Nanobody design against the endonuclease VapC

The target was the tRNA(fMet)-specific endonuclease VapC from Aurantimicrobium: MGYLFDTNILIHLDRHGDMKLAERIQDVLPSSGISAIAVMEMYYGVARSTRVETNLVKTQSLLSIIPIFEFTAADAYETGMLRAELARAGTPVGPFDVCIAGQARARKLTLVTANSREFERVPGLKVENWLVS

The starting nanobody, numbered sequentially like the target, was: EVQLLESGGGEVQPGGSLRLSCAASGFTLSDYDNSWYRQAPGKQREWVSVIRRNGETYYAESVKGRFTISRDNAKNTLYLQMSSLRAEDTAVYYCTSERNVLRAIFQGEGYWGQGTLVTVKP

In silico complex, binder last:
């Protein structure tokens, strides 16, 4: 039983220093973590930033504390099935978001996201938004 | 009055060991996340390790397997046992106490010591 954090939760923590969010995240480690897909997005942001060296050090420090969940063949299978389900329902999800949702579903993790409306349509996925309460 | 006082720094040969200590006064260490940071000459300050209020420990990848953080709550003292030291470990080491290490990495809040110098000779 654990949580999968999407990128925007960690971006919120970085930008706002939300102590309540930080404590909640720490309380569920190490059984919770982030997708390697979200890590890719974080490093893309670092590479595009005006302070690459500083942001790289901060990101690497964070990722030493928060576990990274590799995107496996089993995750990819579930993601492919989910993508087809959403296409048939006419409710597509962005390509990286569907990978994160598929991984959460494959591993029976609760997805923690600021964008719960996009993910609430995903069958068999628990979704929580830790920025609203 | 709140203070963190580091000690145990010095010169050491590559492959050697040192134990750093950080004595806290004016507050209880175990109410906080306690970290070590380091700053080498000309480099950005980097986080090294944390022991959380609940006793869980985390390490930067560059020191995993070589450094061990611990806390003696009865002595209100934080430790960093460093072994297999390398030239790149040369830095001033700082003891910190913060409410939450994840937030502190981004925001820089907390109590800070004055630092203790570790030099690993070439």
């Amino acid at each position: 039983m654990g949580y999968l954090f999407d990128t925007n939760i960690l971006i919120h923590l970085d930008r706002h220093g939300d102590m309540k969010l930080a404590e909640r995240i720490q309380d569920v480690l190490p059984s919770s973590g982030i997708s390697a897909i979200a890590v890719m997005e974080m490093y893309y942001g670092v590479a595009r930033s005006t302070r690459v060296e500083t942001n790289l050090v901060k990101t690497q420090s964070l990722l030493s504390i928060i576990p990274i969940f590799e995107f496996t063949a089993a995750d990819a299978y579930e993601t492919g099935m989910l993508r087809a389900e959403l296409a048939r329902a006419g409710t597509p999800v962005g390509p990286f978001d569907v990978c994160i949702a598929g991984q959460a579903r494959a591993r029976k993790l609760t997805l923690v996201t600021a964008n719960s409306r996009e993910f609430e349509r995903v069958p068999g996925l628990k979704v929580e938004n830790w920025l609203v309460s | 009055e709140v203070q963190l006082l580091e000690s145990g720094g010095g010169e050491v040969q590559p492959g050697g060991s040192l134990r750093l200590s950080c004595a806290a006064s004016g507050f209880t260490l175990s109410d906080y996340d306690n970290s070590w940071y380091r700053q080498a000459p000309g480099k950005q300050r980097e986080w090294v390790s944390v022991i959380r209020r609940n006793g869980e420990t985390y390490y930067a990848e560059s020191v995993k397997g070589r450094f061990t953080i611990s806390r003696d709550n009865a002595k209100n003292t934080l430790y960093l046992q460093m072994s297999s030291l390398r030239a790149e470990d040369t830095a001033v080491y700082y003891c910190t106490s913060e409410r939450n290490v994840l937030r502190a990495i981004f925001q820089g809040e907390g109590y800070w010591g004055q630092g203790t110098l570790v030099t690993v000779k070439p």

All structures and binding effects described here were predicted, and none was measured.

The first design changed binder arginine 103 to isoleucine, and predicted engagement was greatly enhanced. The starting nanobody had no reliable placement, whereas Ile103, in CDR3, nestled against target Leu13, Gly17, Met19 and Ala22. This largely nonpolar patch probably suited a compact hydrocarbon better than a long, charged side chain. The mutation was carried forward.

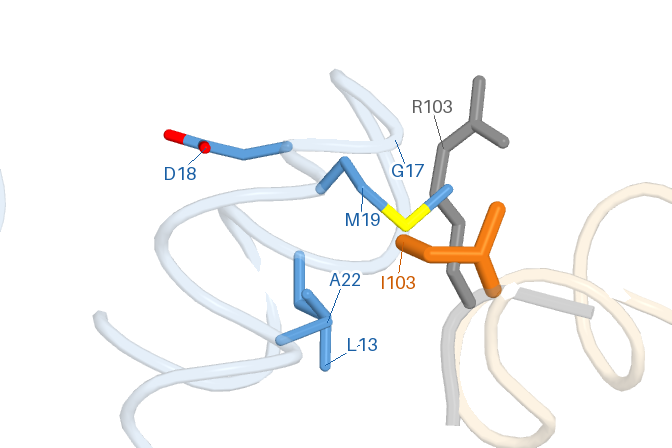
Arginine 103 to isoleucine, with the old side chain gray, the new one orange, and target Leu13, Gly17, Met19 and Ala22 blue. Each close-up shows one of several predicted models, with close polar atoms joined by dashes; the text counts only contacts that most of the models share.

Mutating binder leucine 102 to threonine sharply reduced predicted affinity. Leu102, also in CDR3, had lain against target Leu13, Ala22, Ile25, Gln26 and Ile65. With threonine no dependable complex emerged, suggesting that a shorter, polar side chain could not fill this mostly hydrophobic site.

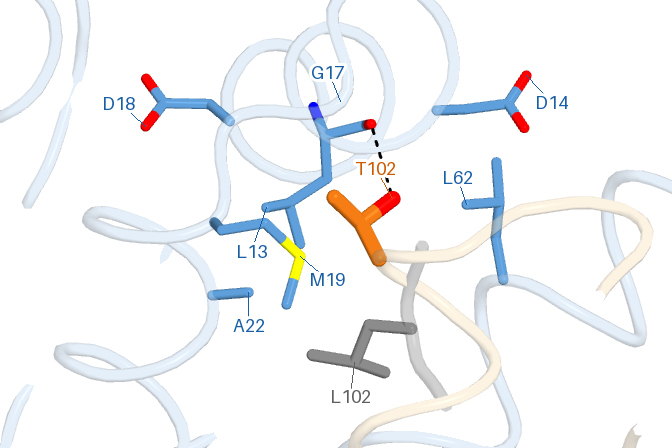
Leucine 102 to threonine, with target Leu13, Met19, Ala22 and Leu62.

Under three CDR3 mutations, asparagine 100 to serine, leucine 102 to tryptophan and phenylalanine 106 to tyrosine, computed affinity fell steeply. Binder Asn100 had hydrogen-bonded to target Gln26, and binder Phe106 had rested on target Asp14, Lys58 and Leu62. The placement became uncertain, perhaps because serine was too short or tryptophan too bulky, though their effects could not be separated.

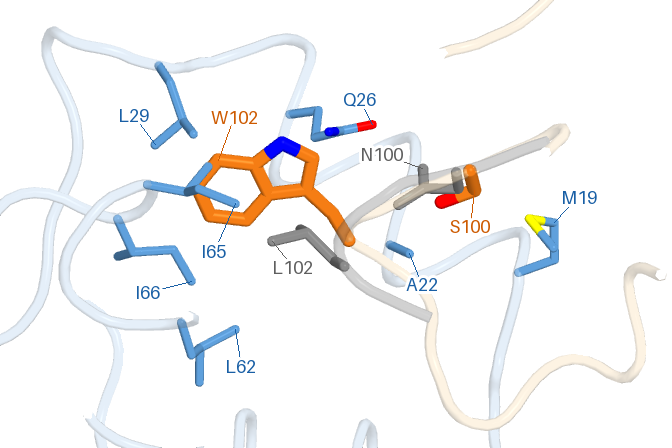
Leucine 102 to tryptophan and asparagine 100 to serine, overlaid on the earlier pose by target Ala22, Gln26 and Ile65.

In this binder, arginine 52 to asparagine, isoleucine 105 to arginine and glutamine 107 to valine together greatly reduced modelled binding. Arg52 in CDR2 had contacted target Gln26, while in CDR3 Ile105 had met target Ser61 and Gln107 had grazed target Asp14, His16 and Gly17. No convincing arrangement remained. A bulky charge at 105 was one possible cause.

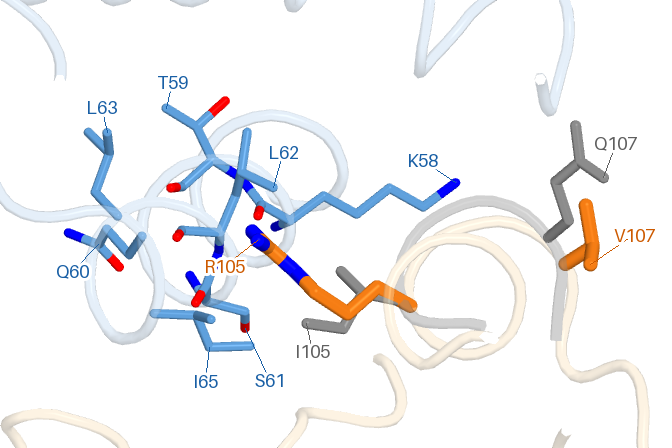
Isoleucine 105 to arginine and glutamine 107 to valine, overlaid on the earlier pose by target Lys58, Ser61 and Leu62.

Changing only binder isoleucine 105 to leucine lowered predicted binding. Leucine still met target Ser61, and binder Leu102 gained contact with target Ile66, but binder Phe106 lost its backbone hydrogen bond to target Lys58. Moving the side chain's branch point may have nudged the neighboring backbone.

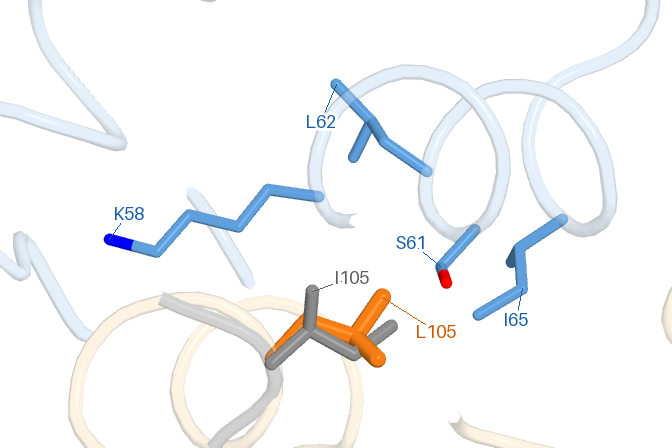
Isoleucine 105 to leucine, with target Lys58, Ser61, Leu62 and Ile65.

Prediction placed binder leucine 102 to valine far below the best design so far. Leucine had spanned target residues from Leu13 to Ile65, whereas this design could not be placed reliably. Valine is nonpolar but one carbon shorter, so the site apparently required reach as well as hydrophobicity.

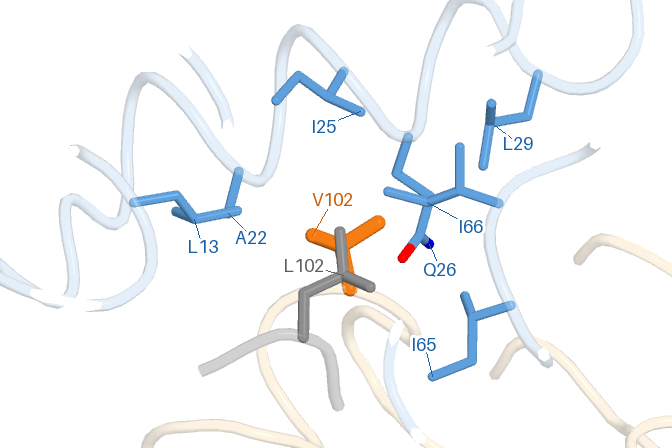
Leucine 102 to valine, with target Leu13, Ile25, Ile65 and Ile66.

When the binder took on tyrosine 58 to phenylalanine, tyrosine 59 to isoleucine and isoleucine 105 to valine, expected engagement was severely impaired. In CDR2, Phe58 kept the contact with target Ile65, while Ile59 lost a marginal one with target Ser64. Binder Val105 still met target Ser61. These small differences did not explain the drop.

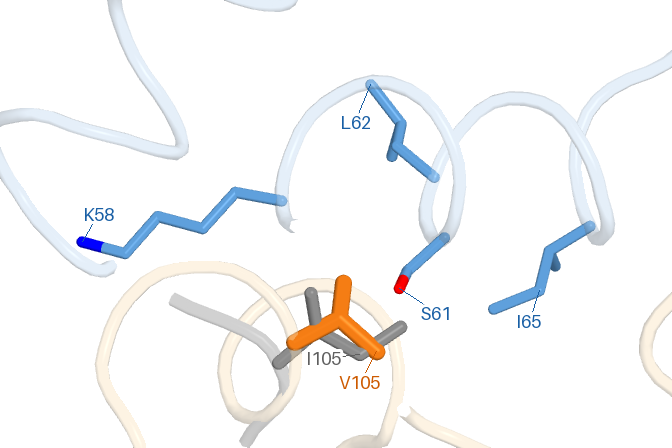
Isoleucine 105 to valine, with target Lys58, Ser61, Leu62 and Ile65.

Combining binder arginine 52 to asparagine, arginine 99 to valine and isoleucine 105 to leucine greatly reduced predicted affinity. The original residues had contacted target Gln26, Met19 and Ser61, respectively, and the new design had no trustworthy placement. Leu105 alone had cost less, suggesting that replacing one or both arginines added to the loss.

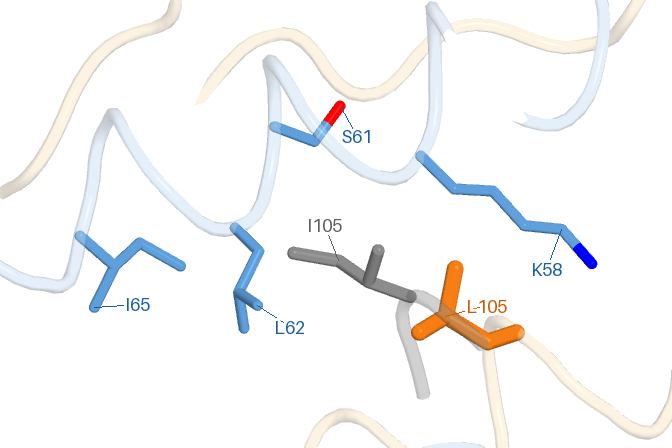
Isoleucine 105 to leucine, overlaid on the earlier pose by target Lys58, Ser61 and Leu62.

Under binder mutations tyrosine 58 to isoleucine, leucine 102 to methionine and phenylalanine 106 to histidine, computed affinity dropped sharply. Ile58 still touched target Ile65, and Met102 added target Leu62 and Ile66. His106 hydrogen-bonded to target Asp14 but left target Leu62. Elsewhere, binder Arg53 gained a salt bridge to target Glu23, and binder Asn100 lost its packing against target Ala22. Lost nonpolar contact may have outweighed the gains, but no mutation was isolated.

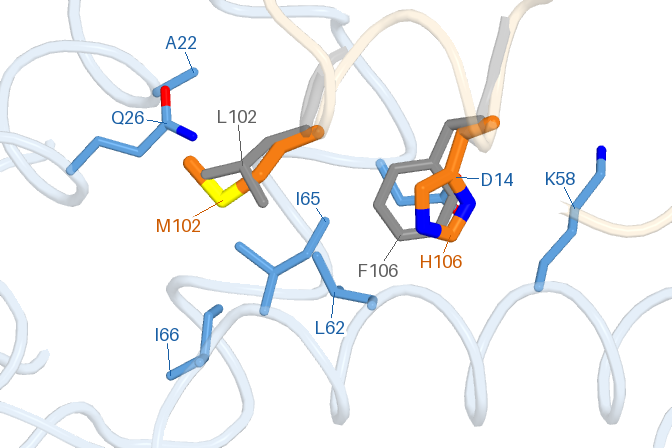
Leucine 102 to methionine and phenylalanine 106 to histidine, with target Asp14, Lys58, Leu62 and Ile66.

Together, binder arginine 52 to threonine, glutamate 98 to asparagine and glutamine 107 to histidine raised predicted binding. Where glutamine had only skimmed the surface, His107 hydrogen-bonded to the backbone of target Leu13 and Asp14 and lay against Gly17. Thr52 merely brushed target Gln26, and position 98 still made no steady contact. Binder Arg99 gained a salt bridge to target Glu23, while binder Leu102 exchanged target Leu13 and Gln26 for Ile66. The histidine plausibly anchored the loop, although it was not tested alone. All three mutations were kept.

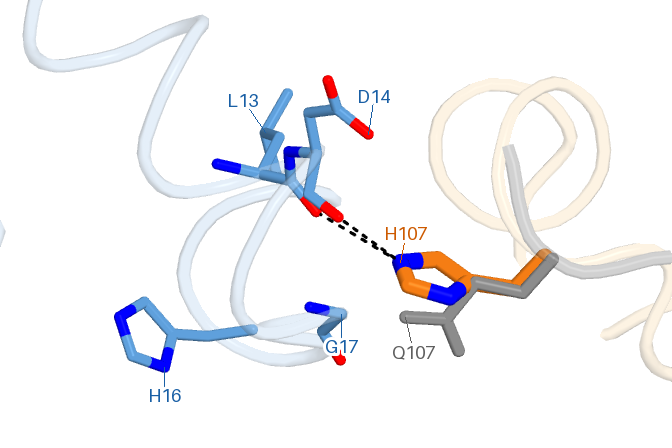
Glutamine 107 to histidine, with target Leu13, Asp14, His16 and Gly17.

Modelling put binder threonine 52 to isoleucine about level with the best design so far. Isoleucine restored packing against target Gln26, which apparently counted for little, and threonine stayed.

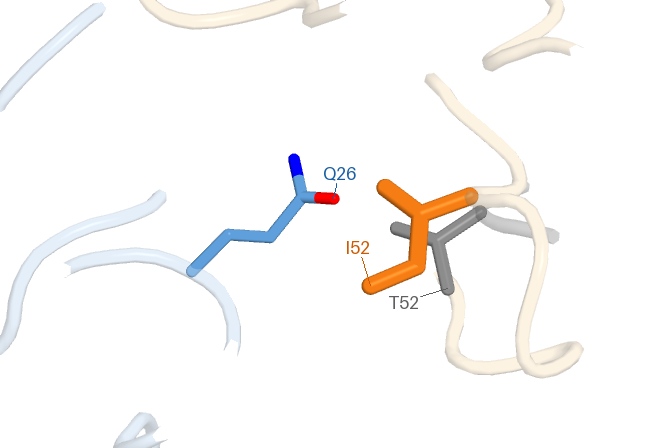
Threonine 52 to isoleucine, with target Gln26.

When the binder took on leucine 102 to serine, predicted engagement was greatly impaired. Leucine had sat against target Ile25, Ile65 and Ile66, and serine gave no credible complex. As with threonine and valine, a smaller side chain probably left this hydrophobic site unfilled.

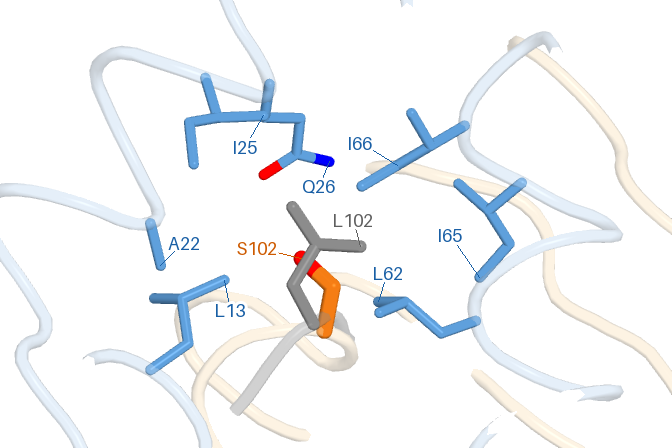
Leucine 102 to serine, overlaid on the earlier pose by target Ile25, Ile65 and Ile66.

Mutating binder asparagine 100 to leucine reduced predicted affinity. Asparagine had hydrogen-bonded to target Gln26 and the backbone of target Ala22, whereas leucine only packed against target Met19, Ala22, Glu23 and Gln26. Binder Val101 and Leu102 gained backbone hydrogen bonds to target Gln26, but the salt bridge to target Glu23 and the backbone bond to target Lys58 disappeared. The small amide probably helped position the whole loop.

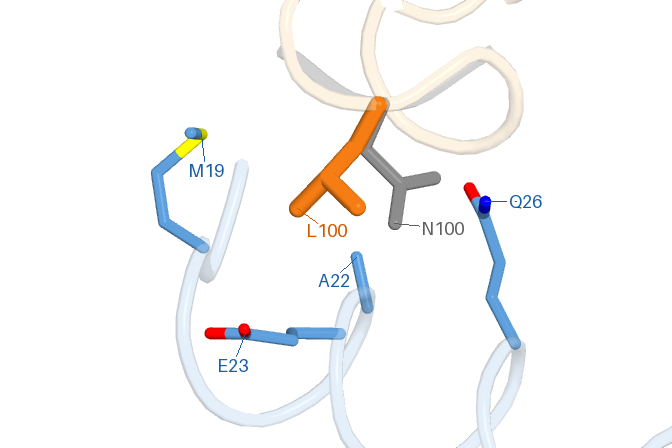
Asparagine 100 to leucine, with target Met19, Ala22, Glu23 and Gln26.

Under binder tyrosine 59 to histidine, computed affinity held roughly steady. Both rings only grazed target Ser64, consistent with a peripheral position, and the mutation was not kept.

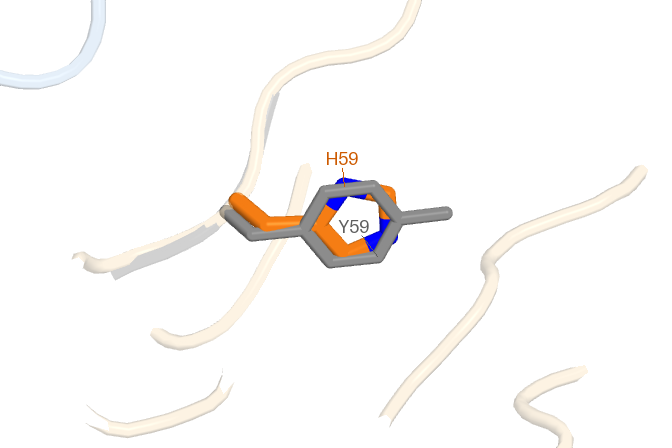
Tyrosine 59 to histidine, with no target residue close enough to show.

In this binder, aspartate 33 to glutamate, glutamate 56 to leucine and asparagine 100 to glutamate strongly reduced modelled binding. Asp33 in CDR1 and Asn100 in CDR3 had both hydrogen-bonded to target Gln26, while Glu56 in CDR2 had no lasting contact. The design had no clear placement, possibly because both of those hydrogen-bonding side chains had been lengthened at once.

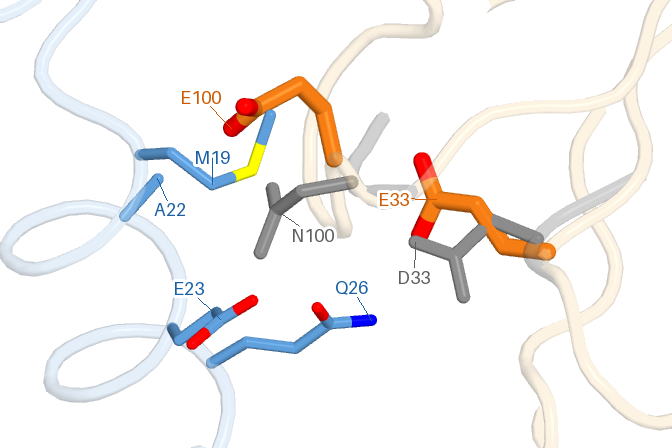
Asparagine 100 to glutamate and aspartate 33 to glutamate, overlaid on the earlier pose by target Ala22, Glu23 and Gln26.

On its own, binder phenylalanine 106 to tyrosine kept predicted binding about steady. Tyrosine preserved the contacts with target Asp14, Lys58 and Leu62 and added Leu13. Its hydroxyl seemed tolerated without benefit, and the mutation was not adopted.

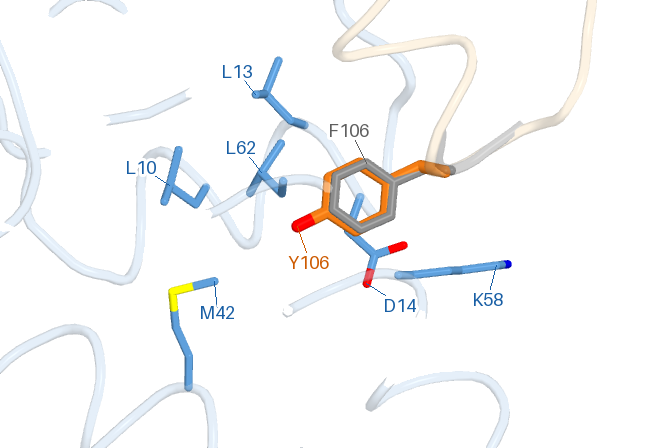
Phenylalanine 106 to tyrosine, with target Leu13, Asp14, Lys58 and Leu62.

Prediction placed binder phenylalanine 106 to leucine above the best design so far. Leucine traded packing against target Lys58 for Leu13, while retaining the backbone hydrogen bond to Lys58 and the contacts with target Asp14 and Leu62. Binder Leu102 also reached target Leu62. A branched aliphatic side chain may have fitted between the target's leucines better than a flat ring, and the mutation was kept.

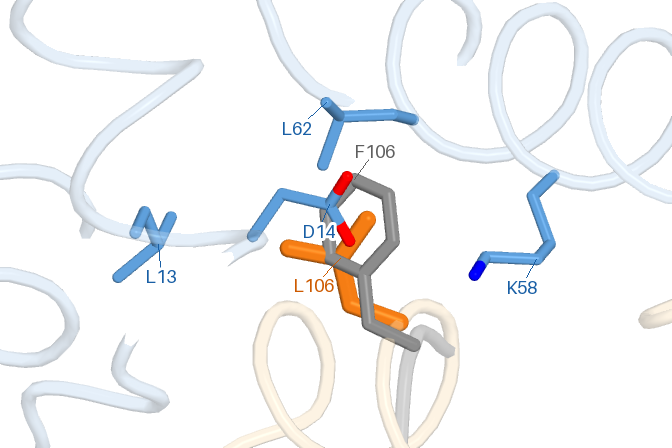
Phenylalanine 106 to leucine, with target Leu13, Asp14, Lys58 and Leu62.

When the binder took on leucine 106 to aspartate, expected engagement was severely impaired. Aspartate held none of leucine's contacts, and the nanobody shifted on the target. A carboxylate was probably ill suited to target Leu13 and Leu62 and repelled by target Asp14.

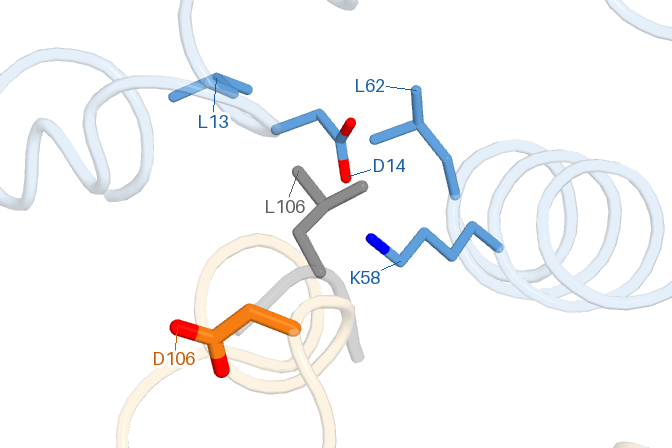
Leucine 106 to aspartate, with target Leu13, Asp14, Lys58 and Leu62.

The best design overall carried Thr52, Asn98, Ile103, Leu106 and His107, and was predicted to bind far better than the start, with a confidently modelled interface: EVQLLESGGGEVQPGGSLRLSCAASGFTLSDYDNSWYRQAPGKQREWVSVITRNGETYYAESVKGRFTISRDNAKNTLYLQMSSLRAEDTAVYYCTSNRNVLIAILHGEGYWGQGTLVTVKP

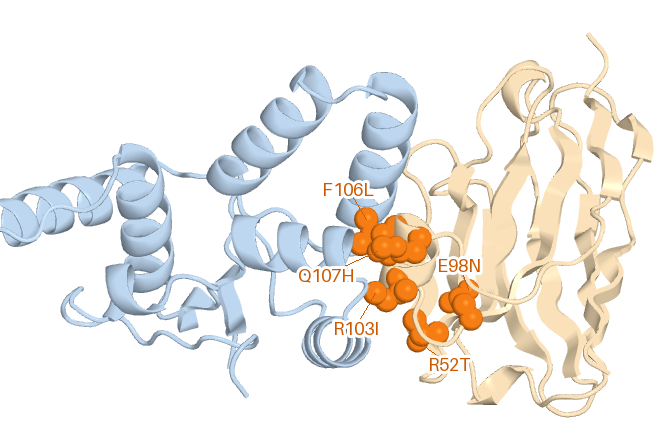
The final complex, with the target pale blue, the binder pale orange and the mutated side chains as orange spheres.

The predictions favored a binder whose CDR3 laid well-fitted hydrophobic side chains against the target's helices. That meant isoleucine at 103 against target Leu13, Met19 and Ala22, leucine at 102 against target Ile25, Leu62, Ile65 and Ile66, and leucine at 106 against target Leu13 and Leu62, with phenylalanine or tyrosine a step behind. At 105, beside target Ser61, they preferred isoleucine to leucine.

Around this core, they favored hydrogen bonds from binder Asn100 and Asp33 to target Gln26, from the binder backbone at 106 to target Lys58, and possibly from binder His107 to the backbone of target Asp14, although positions 33 and 107 were never varied alone. Binder Trp47 and Tyr58 also covered target Ile65, while binder positions 52 and 59 tolerated some change. The predictions argued against short side chains at 102, arginine at 103, aspartate at 106, and giving up the amide at 100 for nonpolar packing.